# Nanobody swaps against a plasmid stabilization protein

The target is a plasmid stabilization protein from Phyllobacteriaceae.

Target sequence: MKIRLTKAAIRDLREAQTHIAADSEEAARQLVLRLDRAITLPGEKPTIGRPTSEKAIREWSVPGLPFLIPYRIADDAVEIIRLFHTSRMRPPHWL

Starting nanobody, numbered sequentially along the chain: QVQLQESGGGLVQAGGSLRLSCAASGITYNIPELAWYRQTPGKQRERIAIINIIGSTYYVDSVKGRFTISRDDAKNTMYLQMNSLIPEDTAVYYCNLIYFGYEGDEQFWGRGTQVTVSS

Folding the sequences together gives this model.
């Protein structure tokens, strides 16, 4: 399935890049690349994430990175809702 | 299918400027990484500028400060603004589009456009 990022997911990616770039620009570049690759897996395997209490939303923990990806299947695409850093307090709802 | 076409190349005097364009068709939902490469005869293609999915840019030292990569996703077009050109910038310039994927990357190339910088 095709992948679409929400505006919030794009903001999450920019914030992650900016946070790491303060210490290492190279590490920030590699993180963006790794996350760019990671978000395609829900498009290939839409059931990879676990169901949540929010209808149609699944969560996928990215192996090897401290990120959680809530996503949903909408029509013909997988919508990446967030790229959430797991060190932060989880919100009560994704949407 | 994704297709890329460069334009804006040509002959320019040293110190001059050119703006290259790369028009893309067949783009879908995914946001690609875009890049410019250049190649002189007998050498491998060199990646000189990158713009990633969130708009961050990276350059090789030989063009840093003189060249600017940009993208206009509404027009599916990427640009390379080339200022303060020198004869060493003479090359065929290629646009490149990559979709990174968990199970493999998918890469596309334009046909190239010649840039010639005379002294």
């Amino acid at each position: 399935m095709k992948i679409r990022l929400t505006k919030a997911a794009i903001r999450d990616l920019r914030e992650a890049q900016t946070h790491i770039a303060a210490d290492s620009e190279e590490a920030a570049r590699q993180l963006v690349l790794r996350l760019d690759r990671a978000i395609t897996l829900p498009g290939e395997k839409p059931t990879i994430g676990r169901p949540t209490s929010e209808k149609a939303i699944r969560e996928w923990s990215v192996p090897g990175l401290p990120f959680l990806i809530p996503y949903r299947i909408a029509d013909d695409a997988v919508e990446i809702i967030r790229l959430f850093h797991t060190s932060r307090m989880r919100p009560p709802h994704w949407l | 299918q994704v297709q890329l076409q460069e334009s804006g190349g040509g002959l320019v005097q040293a110190g001059g400027s050119l703006r290259l364009s790369c028009a893309a068709s067949g783009i879908t939902y995914n946001i690609p990484e875009l890049a410019w490469y250049r190649q002189t005869p007998g050498k491998q293609r060199e990646r000189i500028a990158i713009i990633n999915i969130i708009g961050s840019t990276y350059y090789v030292d030989s063009v840093k400060g003189r060249f600017t990569i940009s993208r206009d996703d509404a027009k599916n077009t990427m640009y390379l603004q080339m200022n303060s050109l020198i004869p060493e910038d003479t090359a065929v310039y290629y646009c490149n589009l990559i979709y990174f994927g968990y199970e493999g990357d998918e890469q596309f190339w334009g046909r190239g456009t010649q840039v010639t910088v005379s002294s």

All structures and outcomes here are computed rather than measured, so every statement about binding is a prediction.

## p.Tyr102Val

In CDR3, Tyr102 rests on target Leu41 and Trp60, and its backbone hydrogen-bonds to target Arg37 and Thr40. What happens with valine here?

The variant is less likely to bind, by the model, and has no reliable pose. Valine probably cannot cover the surface that the ring does. The starting design remains the current lead.

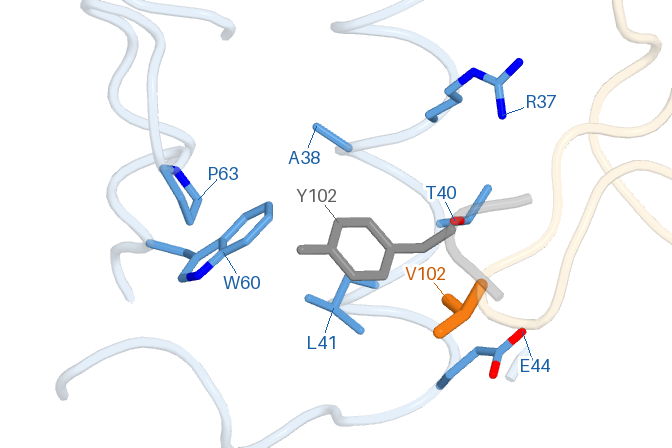
The p.Tyr102Val swap near target Arg37, Leu41 and Trp60, with the old side chain gray, the new one orange and target residues blue. Dashes in these pictures mark polar contacts in a single prediction; the discussion ignores those that don't recur across predictions.

## p.Asn30Asp and p.Ile53Phe

Asn30 in CDR1 touches target Ile3 and hydrogen-bonds to its backbone, while Ile53 in CDR2 sits against target Leu13 and Asp36. How do an acid and a ring fare?

The calculation disfavors the pair and finds no dependable pose. Aspartate lacks asparagine's side-chain hydrogen-bond donor, and phenylalanine may crowd its site, but their effects cannot be separated.

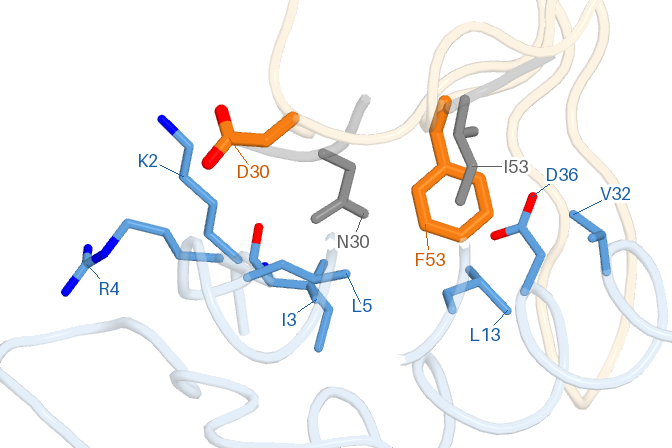
The p.Asn30Asp and p.Ile53Phe swaps with target Ile3, Leu13 and Asp36.

## p.Tyr29Ser, p.Ile53Val and p.Phe100Leu

Tyr29 in CDR1 grazes target Lys2 and Ile3, Ile53 meets target Leu13 and Asp36, and Phe100 in CDR3 lies along target Leu33, Asp36 and Arg37. What follows when all three shrink?

The predicted effect is strongly negative, and the pose is uncertain. Reduced packing at binder positions 53 and 100 is a plausible cause.

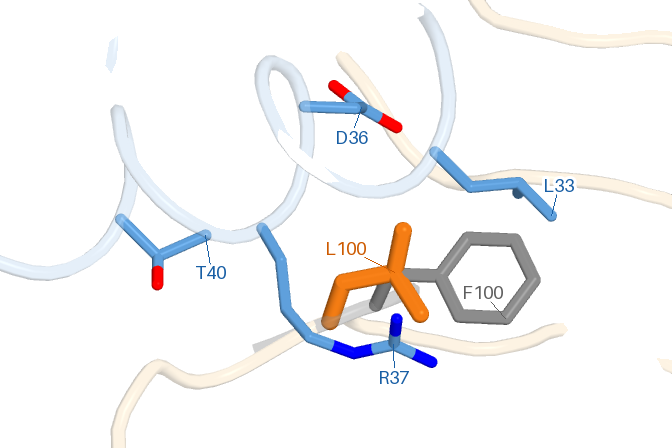
The p.Phe100Leu swap with target Leu33, Asp36 and Arg37.

## p.Asn52Asp

Asn52 in CDR2 only brushes target Gln17 and Val32. What does a negative charge of similar size do?

This variant is more likely to bind, by the model, and becomes the current lead. Asp52 settles against target Val32. Binder Ile50 and Tyr58 gain contacts with target Arg29 and Glu25, respectively, while binder Ser56 loses its hydrogen bond to target Gln17. An acid may suit this arginine-rich face, although Asp52 forms no salt bridge.

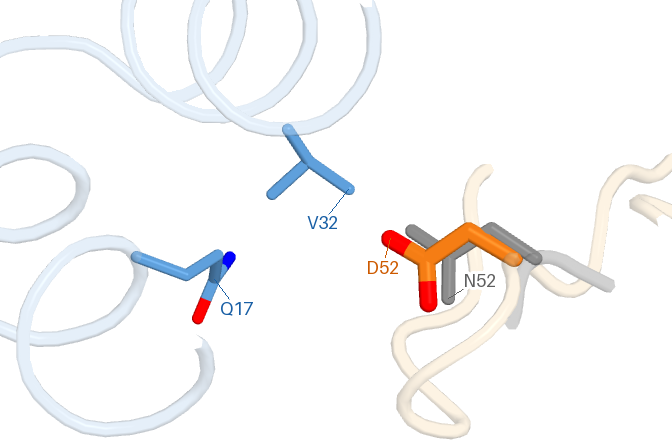
The p.Asn52Asp swap with target Gln17 and Val32.

## p.Glu33Thr, p.Phe100Tyr and p.Gly101Arg

Glu33 in CDR1 forms a salt bridge with target Arg29. In CDR3, Phe100 lies on target Leu33, Asp36 and Arg37, and Gly101 skims target Arg37 and Thr40. How does the combination compare?

It is favored by the calculation, and all three swaps enter the current lead. Thr33 gives up the bridge and lightly touches target Asp36, Tyr100 keeps the ring's contacts, and Arg101 pairs with target Glu44. Binder Lys64 also pairs with target Glu25. The new charge pairs may help, but no swap earns the credit alone.

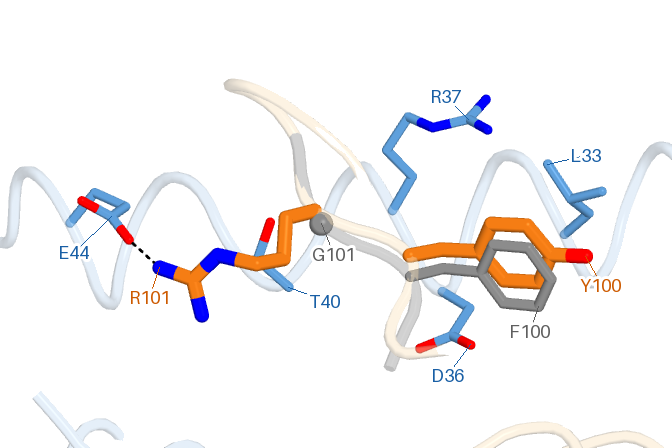
The p.Phe100Tyr and p.Gly101Arg swaps with target Leu33, Asp36, Arg37 and Glu44.

## p.Asn30Trp and p.Arg101Tyr

Asn30 hydrogen-bonds to the backbone of target Ile3, and Arg101 pairs with target Glu44. What if both become aromatic?

By the model, binding becomes much less likely. Trp30 leans on target Leu5, while Tyr101 touches target Thr40 and makes a backbone hydrogen bond to target Arg37. Both original polar links disappear, as does the bridge from binder Lys64 to target Glu25. The new contacts apparently fail to compensate.

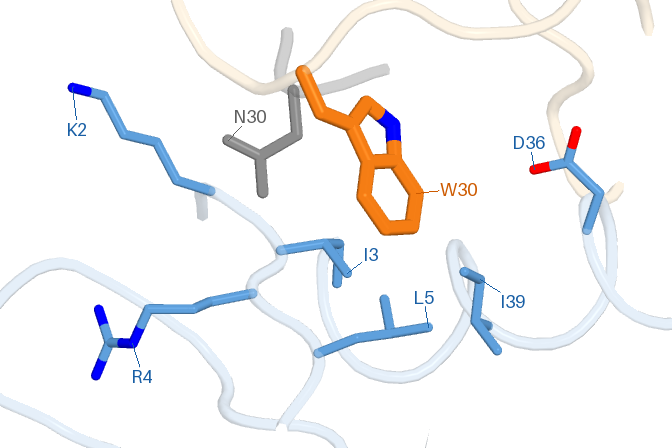
The p.Asn30Trp swap with target Ile3, Arg4 and Leu5.

## p.Tyr29Ser and p.Ile31His

Neither Tyr29 nor Ile31 in CDR1 holds a steady target contact in the current lead. What do serine and histidine change?

The predicted effect is positive, and this variant becomes the current lead. His31 nestles against target Leu5 and Ile10, while Ser29 grazes target Ile3 and Leu5. Binder Thr28 now touches target Lys2, and both Thr28 and Asn30 form backbone-to-backbone hydrogen bonds with target Ile3, replacing Asn30's earlier bond. The two swaps together seem to let CDR1 line up along the target's strand.

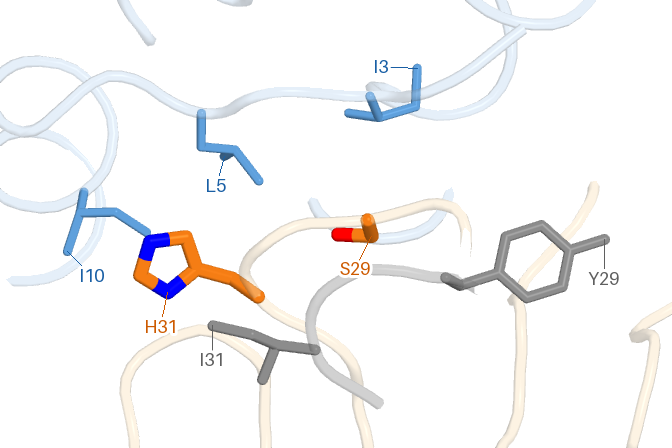
The p.Tyr29Ser and p.Ile31His swaps with target Ile3, Leu5 and Ile10.

## p.Thr28Asp, p.Ile54Thr and p.Arg101Ile

Thr28 holds target Lys2 and Ile3, and Arg101 pairs with target Glu44. Ile54 in CDR2 contacts target Ile10, Leu13, Arg14, Gln17 and Val32. Where do these three swaps lead?

The calculation strongly disfavors them. Asp28 preserves the strand contacts, but Thr54 no longer reaches target Ile10 or Gln17, and Ile101 has only a backbone hydrogen bond to target Arg37. Thinner hydrophobic packing and the missing salt bridge are both suspects.

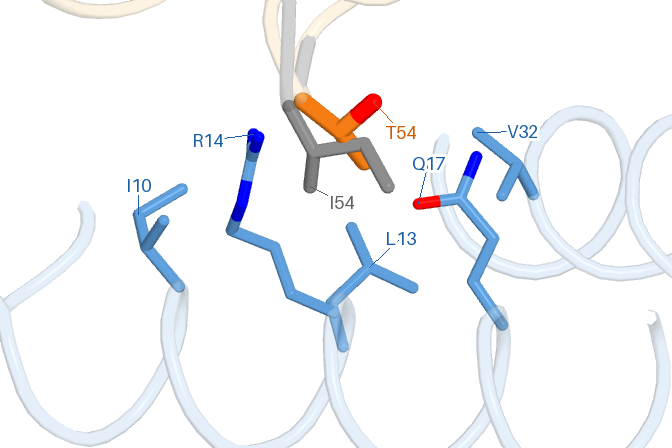
The p.Ile54Thr swap with target Ile10, Leu13, Arg14, Gln17 and Val32.

## p.Ile54Glu

Ile54 lies among target Ile10, Leu13 and Val32, and also touches target Arg14 and Gln17. How does glutamate fare here?

The variant is far less likely to bind, by the model, and yields no trustworthy pose. Despite the nearby arginine, the site is largely hydrophobic, so burying a charge there is probably costly.

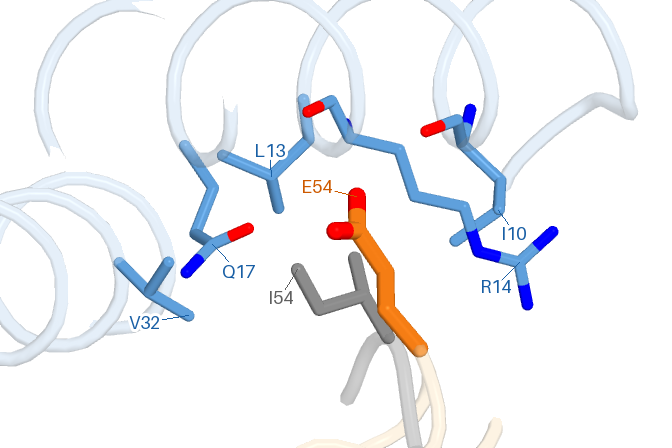
The p.Ile54Glu variant laid onto the current lead's pose, with target Ile10, Leu13, Arg14 and Val32.

## p.Asp52Arg

Asp52 rests against target Val32. What does reversing its charge do?

The predicted effect is large and negative, with no settled pose. Arginine may be too long for this spot, and the target's own arginines may repel it.

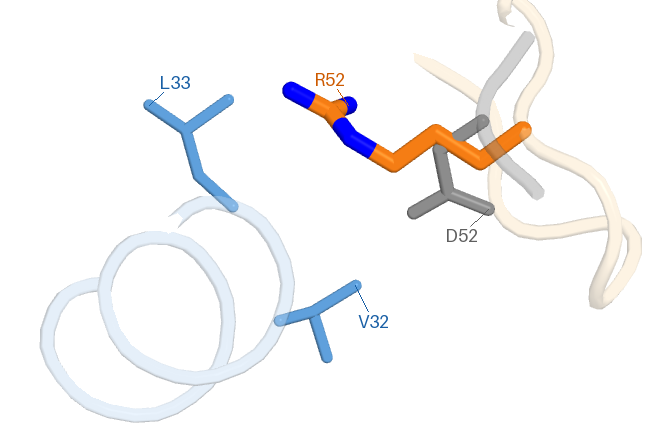
The p.Asp52Arg swap with target Val32 and Leu33.

## p.Thr28Tyr and p.Ile53Tyr

Thr28 touches target Lys2 and bonds to the backbone of target Ile3, while Ile53 meets target Leu13 and Asp36. What comes of two tyrosines?

The pair is heavily disfavored by the calculation. Tyr53 adds contacts with target Leu5 and Ile10 and a hydrogen bond to target Asp36, but Tyr28 loses the backbone bond. Binder His31, Thr33 and Asp52 lose their links to target Ile10, Asp36 and Val32, respectively. The ring at binder position 53 may gain its contacts by displacing its neighbors.

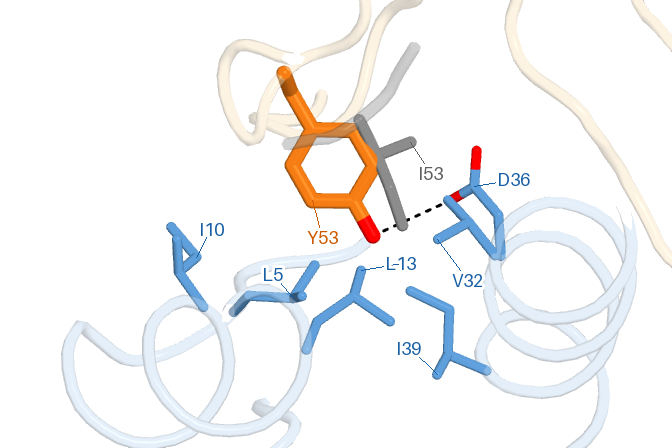
The p.Ile53Tyr swap with target Leu5, Ile10, Leu13 and Asp36.

## p.Thr33Phe, p.Tyr100Gly and p.Asp105Val

In the current lead, Thr33 hydrogen-bonds to target Asp36, Tyr100 covers target Leu33, Asp36 and Arg37, and Asp105 in CDR3 pairs with target Arg37. How does the model respond to these swaps?

It finds binding much less likely and cannot place the nanobody with confidence. A hydroxyl, a packing ring and a charge partner all leave the same target helix, and any of these losses could contribute.

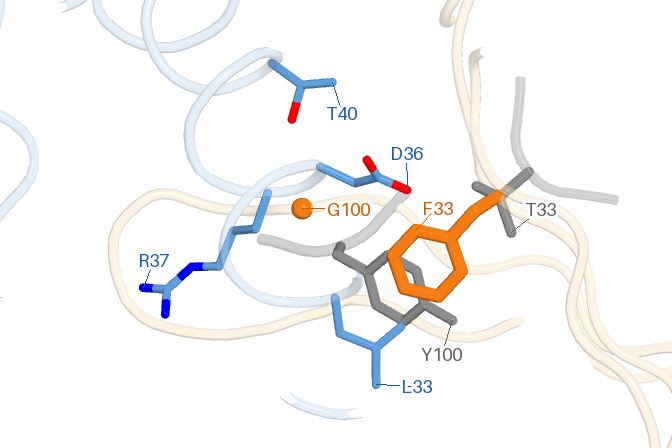
The p.Thr33Phe and p.Tyr100Gly swaps with target Leu33, Asp36 and Arg37.

## p.Thr28Lys and p.Tyr102Phe

Thr28 contacts target Lys2 and Ile3, and Tyr102 now lies on target Arg37, Ala38 and Leu41. What do lysine and phenylalanine bring?

The predicted effect is about neutral, so the current lead stays. Lys28 keeps just the backbone bond to target Ile3, and Phe102 keeps just the contact with target Leu41. These may be the interactions that matter most at the two positions.

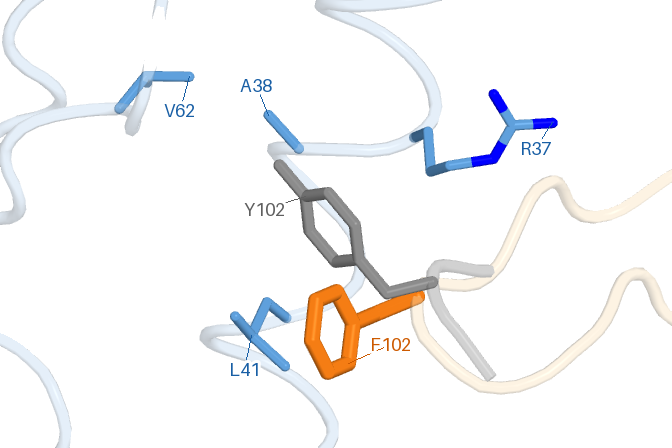
The p.Tyr102Phe swap with target Arg37, Ala38 and Leu41.

## p.Asp52Asn and p.Tyr100Phe

Asp52 touches target Val32, and Tyr100 covers target Leu33, Asp36 and Arg37. What if both return to their starting residues?

The calculation disfavors this by a wide margin. The pose shifts: Asn52 moves to target Asp36, Phe100 leaves target Leu33, and CDR1 loses its backbone bonds to target Ile3. This fits the earlier gain from Asp52 alone, though the missing tyrosine hydroxyl may also count.

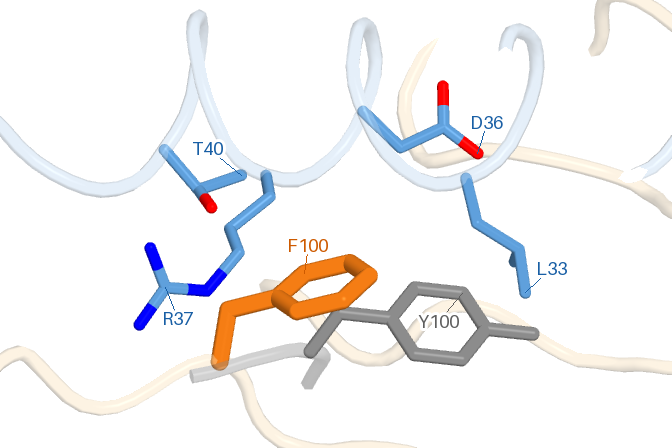
The p.Tyr100Phe swap with target Leu33, Asp36 and Arg37.

## p.Tyr100Phe and p.Arg101Gly

Tyr100 lies along target Leu33, Asp36 and Arg37, with a backbone hydrogen bond to target Thr40, and Arg101 pairs with target Glu44. How does the starting CDR3 perform in this setting?

Binding is far less likely, by the model. Phe100 retains all those contacts, whereas Gly101 offers only a backbone hydrogen bond to target Arg37. The lost salt bridge is the visible explanation, although it is not tested alone.

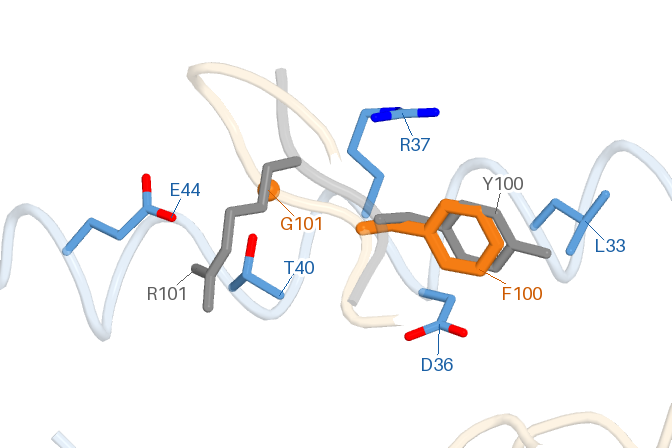
The p.Tyr100Phe and p.Arg101Gly swaps with target Leu33, Arg37, Thr40 and Glu44.

## p.Thr28Trp, p.Asn30Leu and p.Tyr102Phe

Thr28 and Asn30 bind along the target from Lys2 to Leu5, while Tyr102 covers target Arg37, Ala38 and Leu41. What do more hydrophobic residues do?

The predicted effect is sharply negative. Trp28 has no steady contact, Leu30 merely brushes target Ile3, and binder His31 leaves target Leu5 and Ile10. Phe102 still touches target Leu41. Because it also appears in the neutral variant, disruption of CDR1 is the likelier cause.

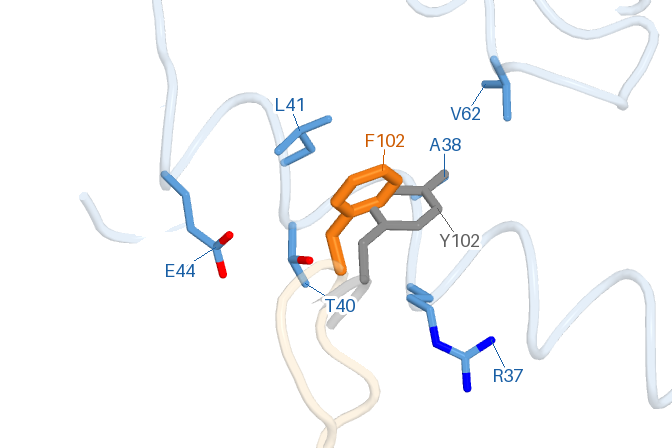
The p.Tyr102Phe swap with target Arg37, Thr40 and Leu41.

## p.Ser29Asn, p.Tyr58Phe and p.Tyr100Phe

Ser29 grazes target Ile3 and Leu5, Tyr58 in CDR2 leans on target Arg29, and Tyr100 covers target Leu33, Asp36 and Arg37. What follows when each gives up its hydroxyl?

The variant is disfavored by the calculation. Both rings keep their contacts, and Asn29 also brushes target Asp36 and Ile39. Binder Thr28 slips from target Lys2 and binder Ile54 from target Ile10, but these small changes do not clearly explain the result.

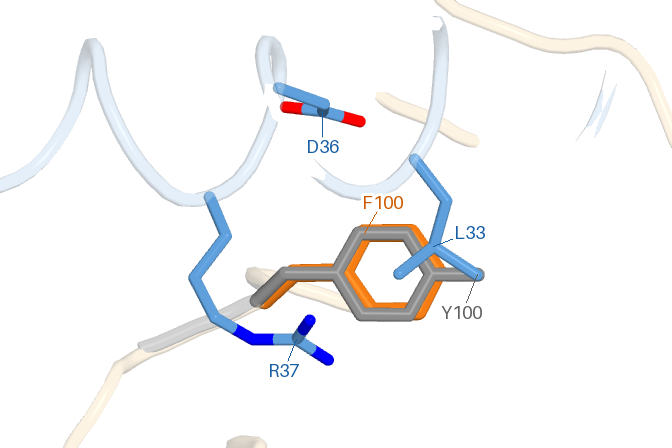
The p.Tyr100Phe swap with target Leu33, Asp36 and Arg37.

## The overall best design

The best design carries p.Tyr29Ser, p.Ile31His, p.Glu33Thr, p.Asn52Asp, p.Phe100Tyr and p.Gly101Arg. By the model, it is far more likely to bind than the start, and its interface is predicted with confidence.

Final sequence: QVQLQESGGGLVQAGGSLRLSCAASGITSNHPTLAWYRQTPGKQRERIAIIDIIGSTYYVDSVKGRFTISRDDAKNTMYLQMNSLIPEDTAVYYCNLIYYRYEGDEQFWGRGTQVTVSS

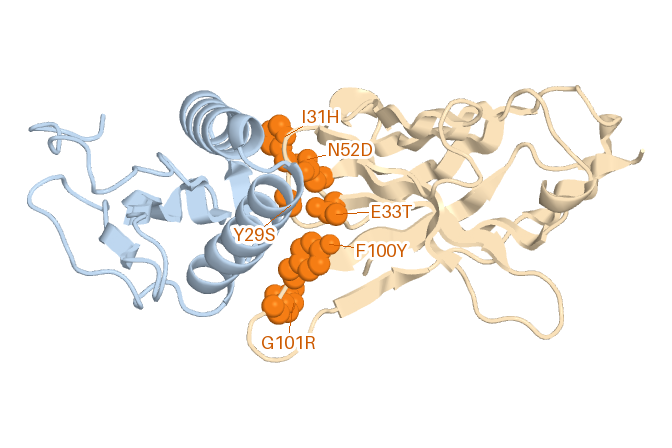
The final complex, with the target pale blue, the binder pale orange and side chains that differ from the start as orange spheres.

## What this target wants from a binder

In CDR1, the predictions favor backbone pairing of binder positions 28 and 30 with target Ile3. The preferred loop has a small Ser29, a polar Asn30, His31 against target Leu5 and Ile10, and Thr33 hydrogen-bonded to target Asp36.

In CDR2, they favor a short acid at binder position 52 and isoleucines at 53 and 54, which cover the hydrophobic patch around target Leu13.

In CDR3, they favor tyrosine at binder position 100, over target Leu33, Asp36 and Arg37, and an aromatic ring at 102, on target Leu41. Binder Arg101 and Asp105 supply opposite charges for target Glu44 and Arg37.

Single swaps argue against binder Arg52, Glu54 and Val102. Combined swaps suggest, less firmly, avoiding aromatic rings at binder positions 28, 30 and 53, and any loss of Tyr100 or Arg101.